Client: The target is endoribonuclease YbeY from Saganbacteria: MGMMKIFLNNKGQKNSQEEKIAGEEIKKEILKVLKTHKTEGELSITFGDGELLRKINKKYRKKNKTTDVLSFNLGDEKKIMGDIYISIPAAKKQAKEYNVSLKDELLRLAEHGTLHVLGYTHKEMGL

The starting nanobody is: QVQLQESGGGLVQAGGSLRLSCAASGNTDNDLYSGWYRQAPGKEREFVAAILGFILTEYADSVKGRFTISRDNAKNTVYLQMNSLKPEDTAVYYCASAYNEYWGQGTQVTVSS

Here is the predicted structure of the unmutated complex.
């Protein structure tokens, strides 16, 4: 029985109650995914704005533009360790474009980032 | 209900190094935002460095390239490695967590010429 911890970070903003509830539900769903991989570790999920993601993308990917999700696999075969950053504004725009709820789009982005931390490729994720 | 304890301060000659530690206890399972601030006599407290999650770091311009913030979650501890210290780095250094909701008592750093 390994120890799986998921940390939720809300970068300097007062989120609506809907966004806070969505974060906790997303945490529960991501924990289920991580447990099916029979591993332990820590995952940090940050909900931020487009400027935060642009800064991260510039600093760590050398791309001076914003994006919807960034993920960093910092772990190994024994332990999961990773950072996931999700743009709330991008998720809102995409939820409207895809005609889904904000919660469903945030979950989709979080699952994508989680699979990337687990080492899955886009082909294996069906993307 | 988080308690923060700084350590590692002291007297050091200019050009030297110190490593500060900030150990957290209590209910520490909320988020992974931590920061270092400093206050020199007669001045306002100023930002030094912050870490969010495991890799995202920010630094004040005055310390970039000389200071490094890092985190060891297994020990609930955040570090500030301070190299190439200057007399103007003399201050009481404070750690903060949970977006500055919790603060330590501070540790004195004195850099002599």
């Amino acid at each position: 029985m390994g120890m799986m911890k998921i940390f939720l970070n809300n970068k300097g903003q007062k989120n609506s109650q809907e966004e806070k509830i969505a974060g906790e539900e997303i945490k529960k769903e991501i924990l289920k995914v991580l447990k099916t991989h029979k591993t332990e570790g820590e995952l940090s999920i940050t909900f931020g704005d487009g400027e935060l993601l642009r800064k991260i993308n510039k600093k760590y990917r050398k791309k001076n533009k914003t994006t919807d999700v960034l993920s960093f696999n910092l772990g190994d075969e024994k332990k999961i360790m990773g950072d996931i950053y999700i743009s709330i504004p991008a998720a809102k725009k995409q939820a409207k474009e895809y005609n889904v709820s904000l919660k469903d789009e945030l979950l989709r982005l979080a699952e994508h980032g989680t699979l990337h931390v687990l080492g899955y490729t886009h082909k294996e994720m069906g993307l | 209900q988080v308690q923060l304890q700084e350590s590692g301060g002291g007297l050091v000659q200019a050009g030297g190094s110190l490593r500060l530690s900030c150990a957290a206890s209590g209910n520490t399972d909320n988020d992974l935002y931590s920061g270092w601030y400093r206050q020199a006599p007669g001045k306002e407290r100023e930002f030094v460095a912050a870490i969010l999650g495991f890799i995202l770091t920010e630094y004040a311009d005055s310390v970039k390239g000389r200071f490094t913030i890092s985190r060891d979650n297994a020990k609930n501890t955040v570090y500030l490695q301070m190299n190439s210290l200057k007399p103007e780095d003399t201050a009481v250094y404070y750690c903060a967590s949970a977006y500055n909701e919790y603060w330590g008592q501070g540790t004195q750093v004195t850099v002599s010429s």

Consultant: All structures and binding changes here are computed by a model that assesses predicted interfaces, and none is measured.

Client: Numbering each chain sequentially, what does L52V/L56W do in the binder's CDR2?

Consultant: Binder Leu52 lies against target Asn9 and Lys11, and binder Leu56 against target Ile56 and Tyr85. The mutant is predicted to bind better and becomes the baseline. Trp56 extends to target Leu52, Lys55, Lys59 and Tyr60, Val52 trades Lys11 for Thr46, and both form backbone hydrogen bonds to Tyr85. The broad indole probably covers this helical patch better, though either substitution could be responsible.

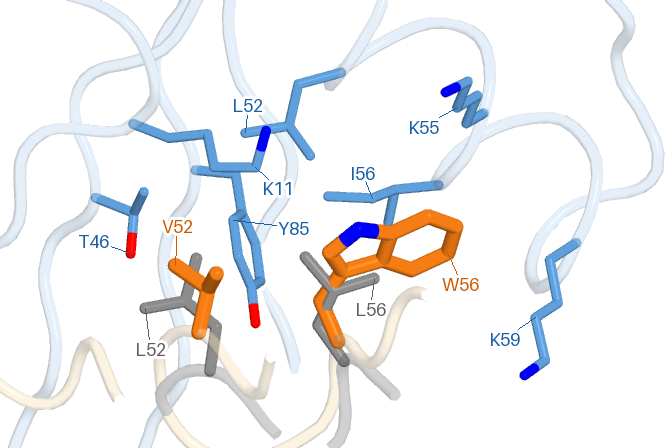
L52V/L56W near target Thr46, Ile56, Lys59 and Tyr85, with old side chains gray, new ones orange and target residues blue. Here and below, any dashes link polar atoms that lie close in one sampled model; the discussion ignores those that don't recur across predictions.

Client: What about G53N, also in CDR2?

Consultant: Gly53 just grazes target Asn9, Ser44, Thr46, Asp83 and Tyr85. Predicted affinity is far lower, and no reliable binding arrangement emerges. There may be no room for the side chain, or the loop may need glycine's backbone freedom.

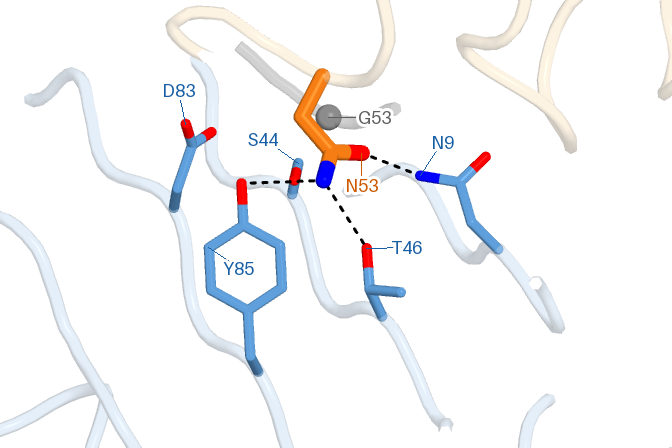
G53N among target Asn9, Ser44, Thr46, Asp83 and Tyr85.

Client: And L32G/Y99M?

Consultant: In CDR1, Leu32 rests on target Phe7 and makes a backbone hydrogen bond to Asn9. In CDR3, Tyr99 covers target Asn9 through Gly12 and bonds to the Lys11 backbone. This pair is expected to reduce affinity. Gly32 keeps the bond but loses Phe7, Met99 touches only Gly12, and binder Asn30 loses its backbone bond to target Leu8. A looser hold on this strand may explain it.

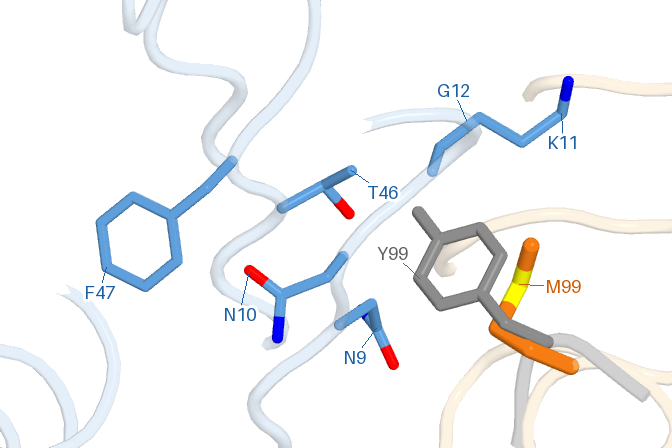
Y99M beside target Asn9, Asn10, Lys11 and Gly12.

Client: How does G53N/W56Y fare?

Consultant: Gly53 sits near the target's strands, while Trp56 spans its helical patch and Tyr85. The mutant is predicted to bind much worse, with no dependable placement. G53N does that alone, so this says little about tyrosine at 56.

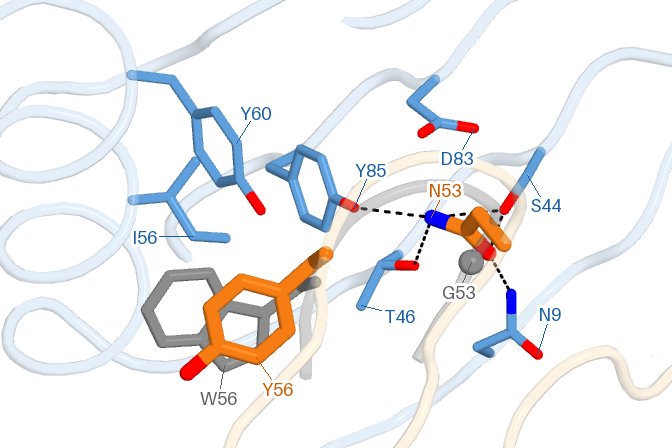
G53N/W56Y with target Ser44, Ile56, Tyr60, Asp83 and Tyr85.

Client: What happens with D31H/F54D?

Consultant: Asp31 in CDR1 touches target Asn9. Phe54 in CDR2 nestles among target Phe7, Glu42, Leu43, Ser44, Leu74, Met81, Gly82 and Asp83, with a backbone bond to Asp83. Predicted affinity falls sharply, and the docking is uncertain. A carboxylate probably suits neither the greasy residues nor the nearby acids, though His31 may contribute.

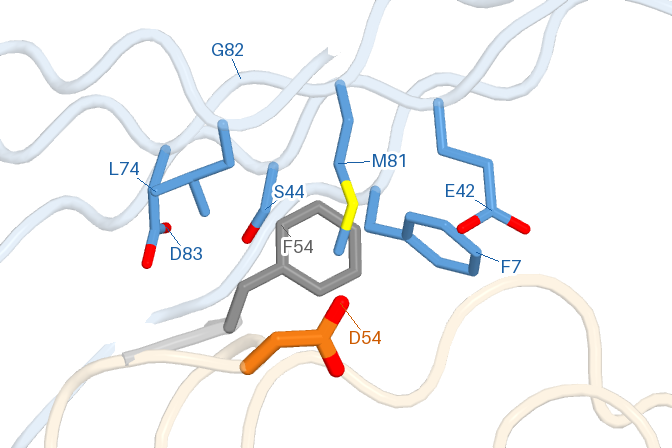
F54D laid onto the baseline's pose, near target Glu42, Leu74, Met81 and Asp83.

Client: And G53A/F54D?

Consultant: Gly53 skims the target's strands and Phe54 fills the neighboring pocket. The pair is expected to reduce affinity greatly, and the model cannot settle on a complex. Asp54 is again a suspect, so alanine's own effect remains unknown.

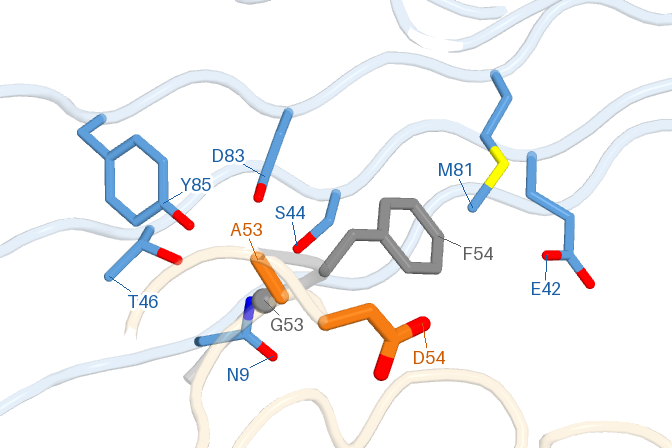
G53A/F54D laid onto the baseline's pose, near target Glu42, Ser44, Met81 and Asp83.

Client: What does F54M/Y99G do?

Consultant: It replaces the pocket ring and the tyrosine lying along target Asn9 to Gly12. Predicted affinity is about unchanged, so the baseline stays. Met54 keeps most pocket contacts, including Leu74 and Met81, while Gly99 merely brushes Asn10 and Gly12. A flexible hydrophobe seems acceptable at 54 and the ring dispensable at 99, unless opposing effects cancel.

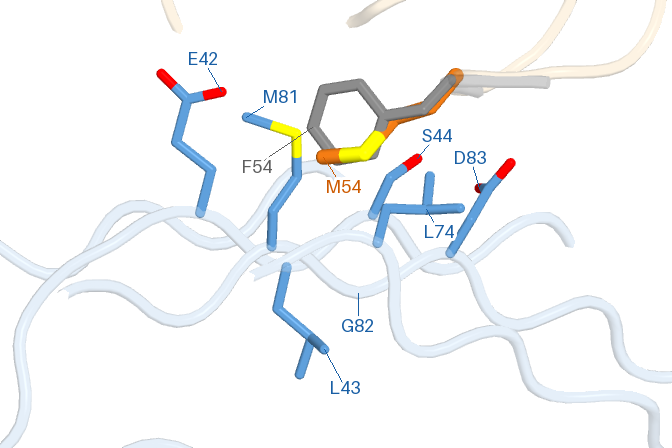
F54M among target Glu42, Ser44, Leu74, Met81 and Asp83.

Client: What about N30D in CDR1?

Consultant: Asn30 shares a backbone-to-backbone hydrogen bond with target Leu8. The mutant is predicted to bind far worse and cannot be placed reliably. That bond does not explain it, since aspartate has the same backbone. The added charge may be unwelcome between binder Asp29 and Asp31, or near target Glu42.

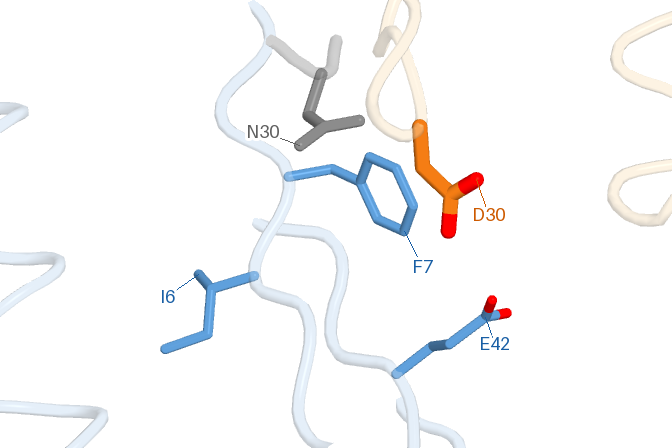
N30D laid onto the baseline's pose, near target Ile6, Phe7 and Glu42.

Client: How about L32A/F54Y?

Consultant: Leu32 and Phe54 both touch target Phe7, and Phe54 also fills the Leu74 and Met81 pocket. Predicted affinity is lower. Tyr54 gains a hydrogen bond to target Glu42 but loses Phe7, Ala32 makes only faint contact, and the binder's bond to Leu8 disappears. As with L32G/Y99M, weaker contact around Phe7 is a plausible cause, though neither substitution is isolated.

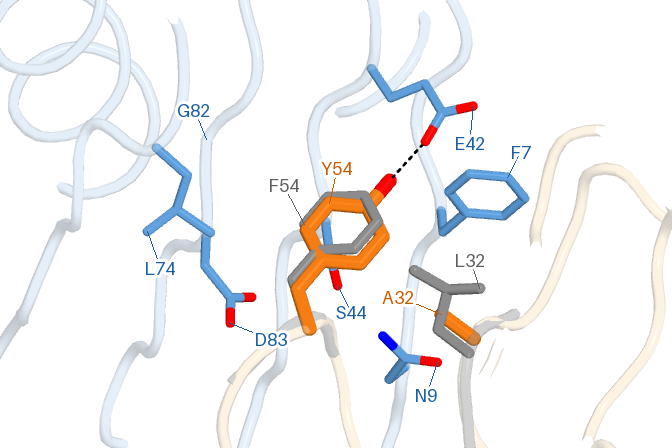
L32A/F54Y with target Phe7, Asn9, Glu42 and Leu74.

Client: And G53Q/E58D?

Consultant: Gly53 lies near target Ser44 and Thr46, and Glu58 in CDR2 forms a salt bridge with target Lys55. Predicted affinity is much lower, with no trustworthy structure. Glutamine may crowd the site, and the shorter aspartate may fall short of the lysine.

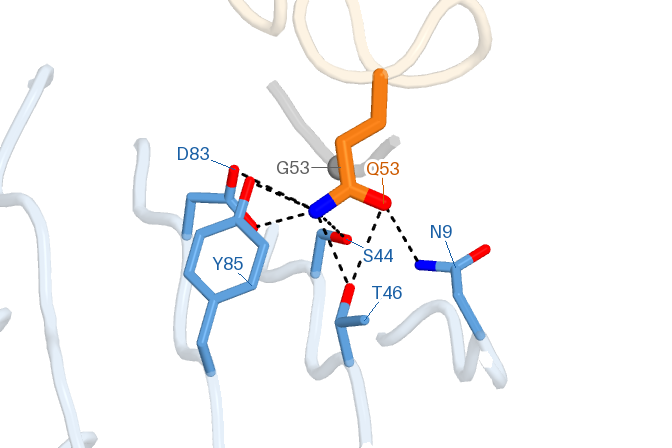
G53Q among target Asn9, Ser44, Thr46, Asp83 and Tyr85.

Client: What does L32P/F54H give?

Consultant: Leu32 contacts target Phe7 and bonds to Asn9 through its backbone, while Phe54 occupies the pocket. The pair is expected to reduce affinity severely, leaving the binder's position unresolved. Proline removes a backbone hydrogen-bond donor and histidine makes the ring polar, so either could be the cause.

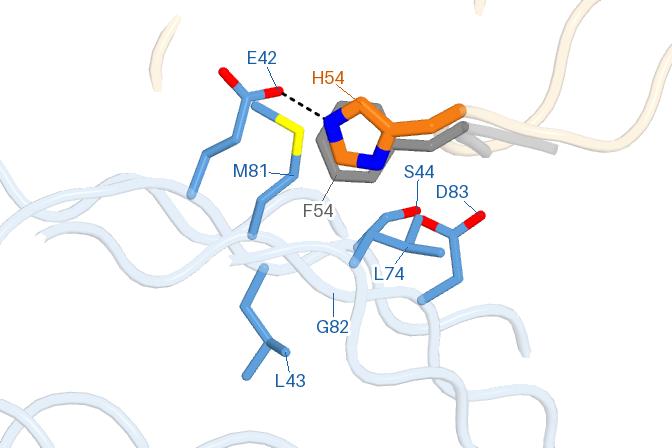
F54H among target Glu42, Leu74, Met81 and Asp83.

Client: What about N30S/L32N?

Consultant: Asn30 pairs with the backbone of target Leu8, and Leu32 meets Phe7 and Asn9. This mutant is predicted to bind better and takes over as the baseline. Those contacts survive, Asn32 adds hydrogen bonds to target Asn9 and Ser44, and binder Tyr33 gains a backbone bond to Asn9. Asparagine, similar in size to leucine, probably satisfies these polar neighbors while still reaching Phe7, though Ser30 may share the credit.

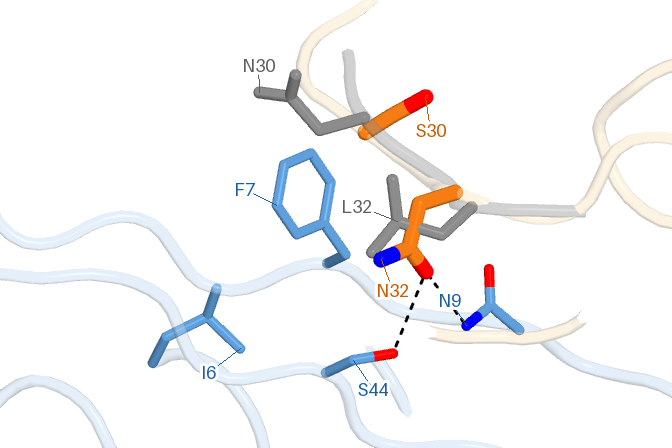
N30S/L32N with target Ile6, Phe7, Asn9 and Ser44.

Client: How does V52I/G53P fare?

Consultant: Val52 touches target Thr46 and bonds through its backbone to Tyr85, while Gly53 lightly meets the same strands. Predicted affinity is far lower, and no convincing complex forms. Proline may distort the loop, as every mutant lacking Gly53 so far fares badly, but isoleucine's part is unknown.

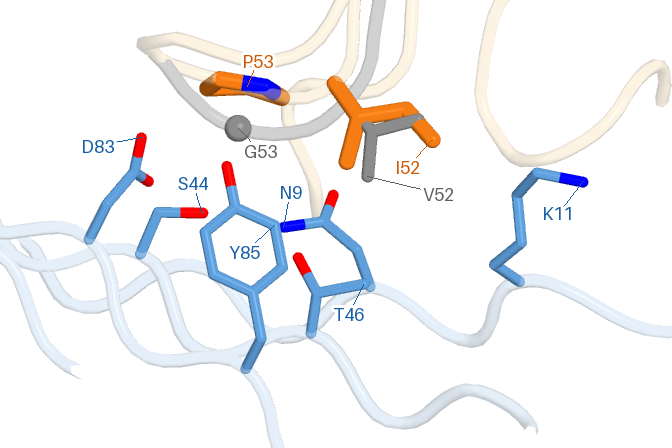
V52I/G53P near target Ser44, Thr46, Asp83 and Tyr85.

Client: And I55M in CDR2?

Consultant: Ile55 sits against target Tyr60, Phe72, Leu74, Asp83 and Tyr85, with backbone bonds to Tyr60 and Asp83. The mutant is predicted to bind about equally well and is not kept. Met55 loses Tyr85 and the Tyr60 bond but holds the rest, suggesting that hydrophobic character matters more here than exact shape.

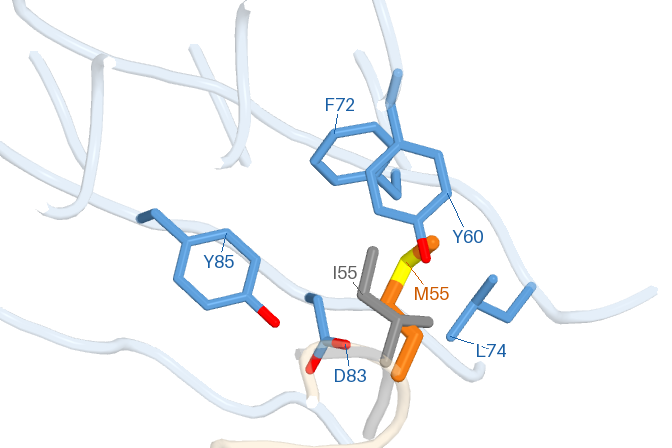
I55M among target Tyr60, Phe72, Leu74, Asp83 and Tyr85.

Client: What does E58Q do?

Consultant: Glu58 makes the salt bridge to target Lys55. The substitution is expected to reduce affinity greatly, and the binder has no well-defined placement. Glutamine keeps the length but drops the charge, so attraction to nearby target lysines probably matters.

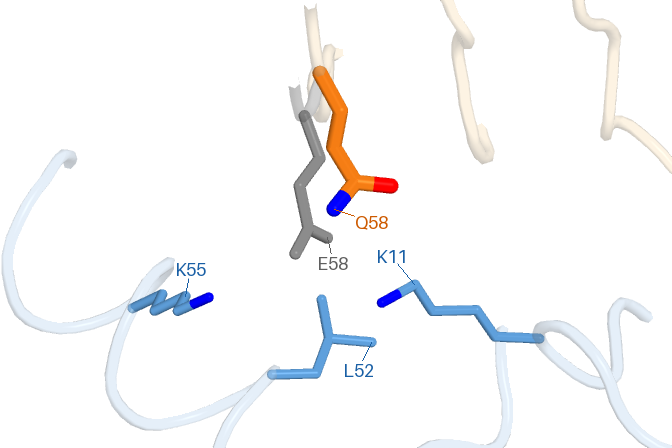
E58Q near target Lys11, Leu52 and Lys55.

Client: What about E101I in CDR3?

Consultant: Glu101 has no lasting contact with the target. Predicted affinity is essentially level, and the baseline stands. Ile101 makes no steady contact either, so this position seems to lie outside the interface.

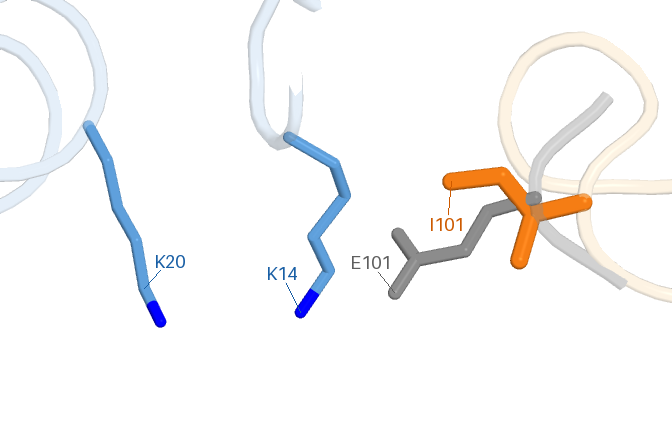
E101I with target Lys14 and Lys20.

Client: And Y33D/I55R?

Consultant: Tyr33 in CDR1 has a backbone bond to target Asn9, and Ile55 lies in the aromatic cluster of target Tyr60, Phe72 and Tyr85. The mutant is predicted to bind worse. Asp33 keeps its bond, but Arg55 loses Phe72 and Tyr85 and makes no salt bridge with Asp83. Binder Phe54 also loses target Leu74. A charge probably fits this greasy site poorly, although Asp33 may contribute.

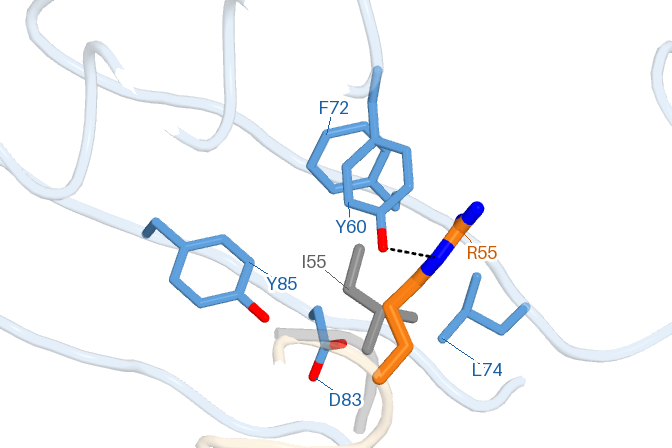
I55R among target Tyr60, Phe72, Leu74, Asp83 and Tyr85.

Client: What happens with Y99N?

Consultant: Tyr99 lies along target Asn9, Asn10 and Lys11. The substitution is expected to enhance affinity and is kept. Asn99 touches only Asn10, but binder Tyr33 now meets target Asn10 and Lys11, and Val52 reaches Lys11. Removing the ring may let these residues settle closer. Smaller size is not clearly enough, since glycine and methionine here, each paired with another substitution, bring no predicted gain.

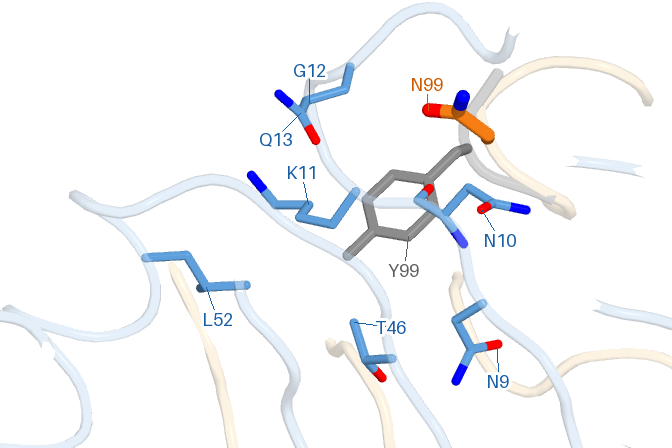
Y99N near target Asn9, Asn10, Lys11 and Gly12.

Client: Which design is best overall?

Consultant: The one carrying N30S/L32N/L52V/L56W/Y99N, which has a confidently modelled interface and is predicted to bind far better than the start: QVQLQESGGGLVQAGGSLRLSCAASGNTDSDNYSGWYRQAPGKEREFVAAIVGFIWTEYADSVKGRFTISRDNAKNTVYLQMNSLKPEDTAVYYCASANNEYWGQGTQVTVSS

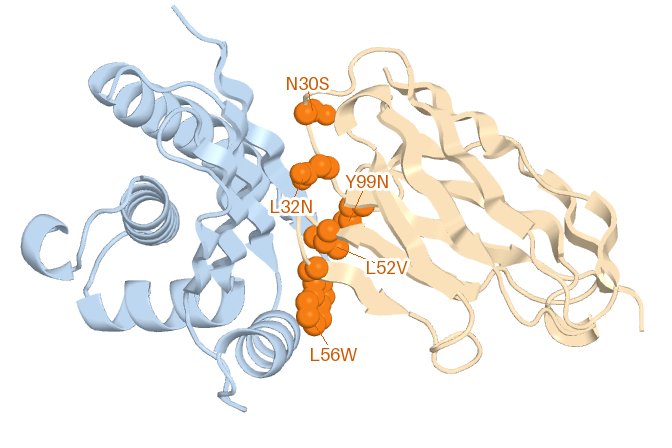
The final complex, with the target pale blue, the binder pale orange and side chains that differ from the start as orange spheres.

Client: What does this target want from a binder?

Consultant: The predictions favor a hydrophobic CDR2 core. That means phenylalanine or perhaps methionine at 54 for the target's Leu74 and Met81 pocket, isoleucine or methionine at 55 against its Tyr60 and Phe72, and tryptophan at 56 across its helix. Valine at 52 accompanies that tryptophan, and 53 is best left as glycine. Glutamate is favored at 58, although its partner shifts from target Lys55 to Lys11 in the final model.

Along the target's Phe7 to Lys11 strand, they favor hydrogen bonding, with serine at 30, asparagine at 32 and the backbone of Tyr33. Asparagine beats tyrosine at 99, and binder Asp29 pairs with target Lys5.

The clearest substitutions to avoid are G53N, N30D and E58Q, each predicted to be very costly alone. Judging only from paired substitutions, the predictions also disfavor other side chains at 53, glycine, alanine or proline at 32, and charged or more polar residues at 54 and 55.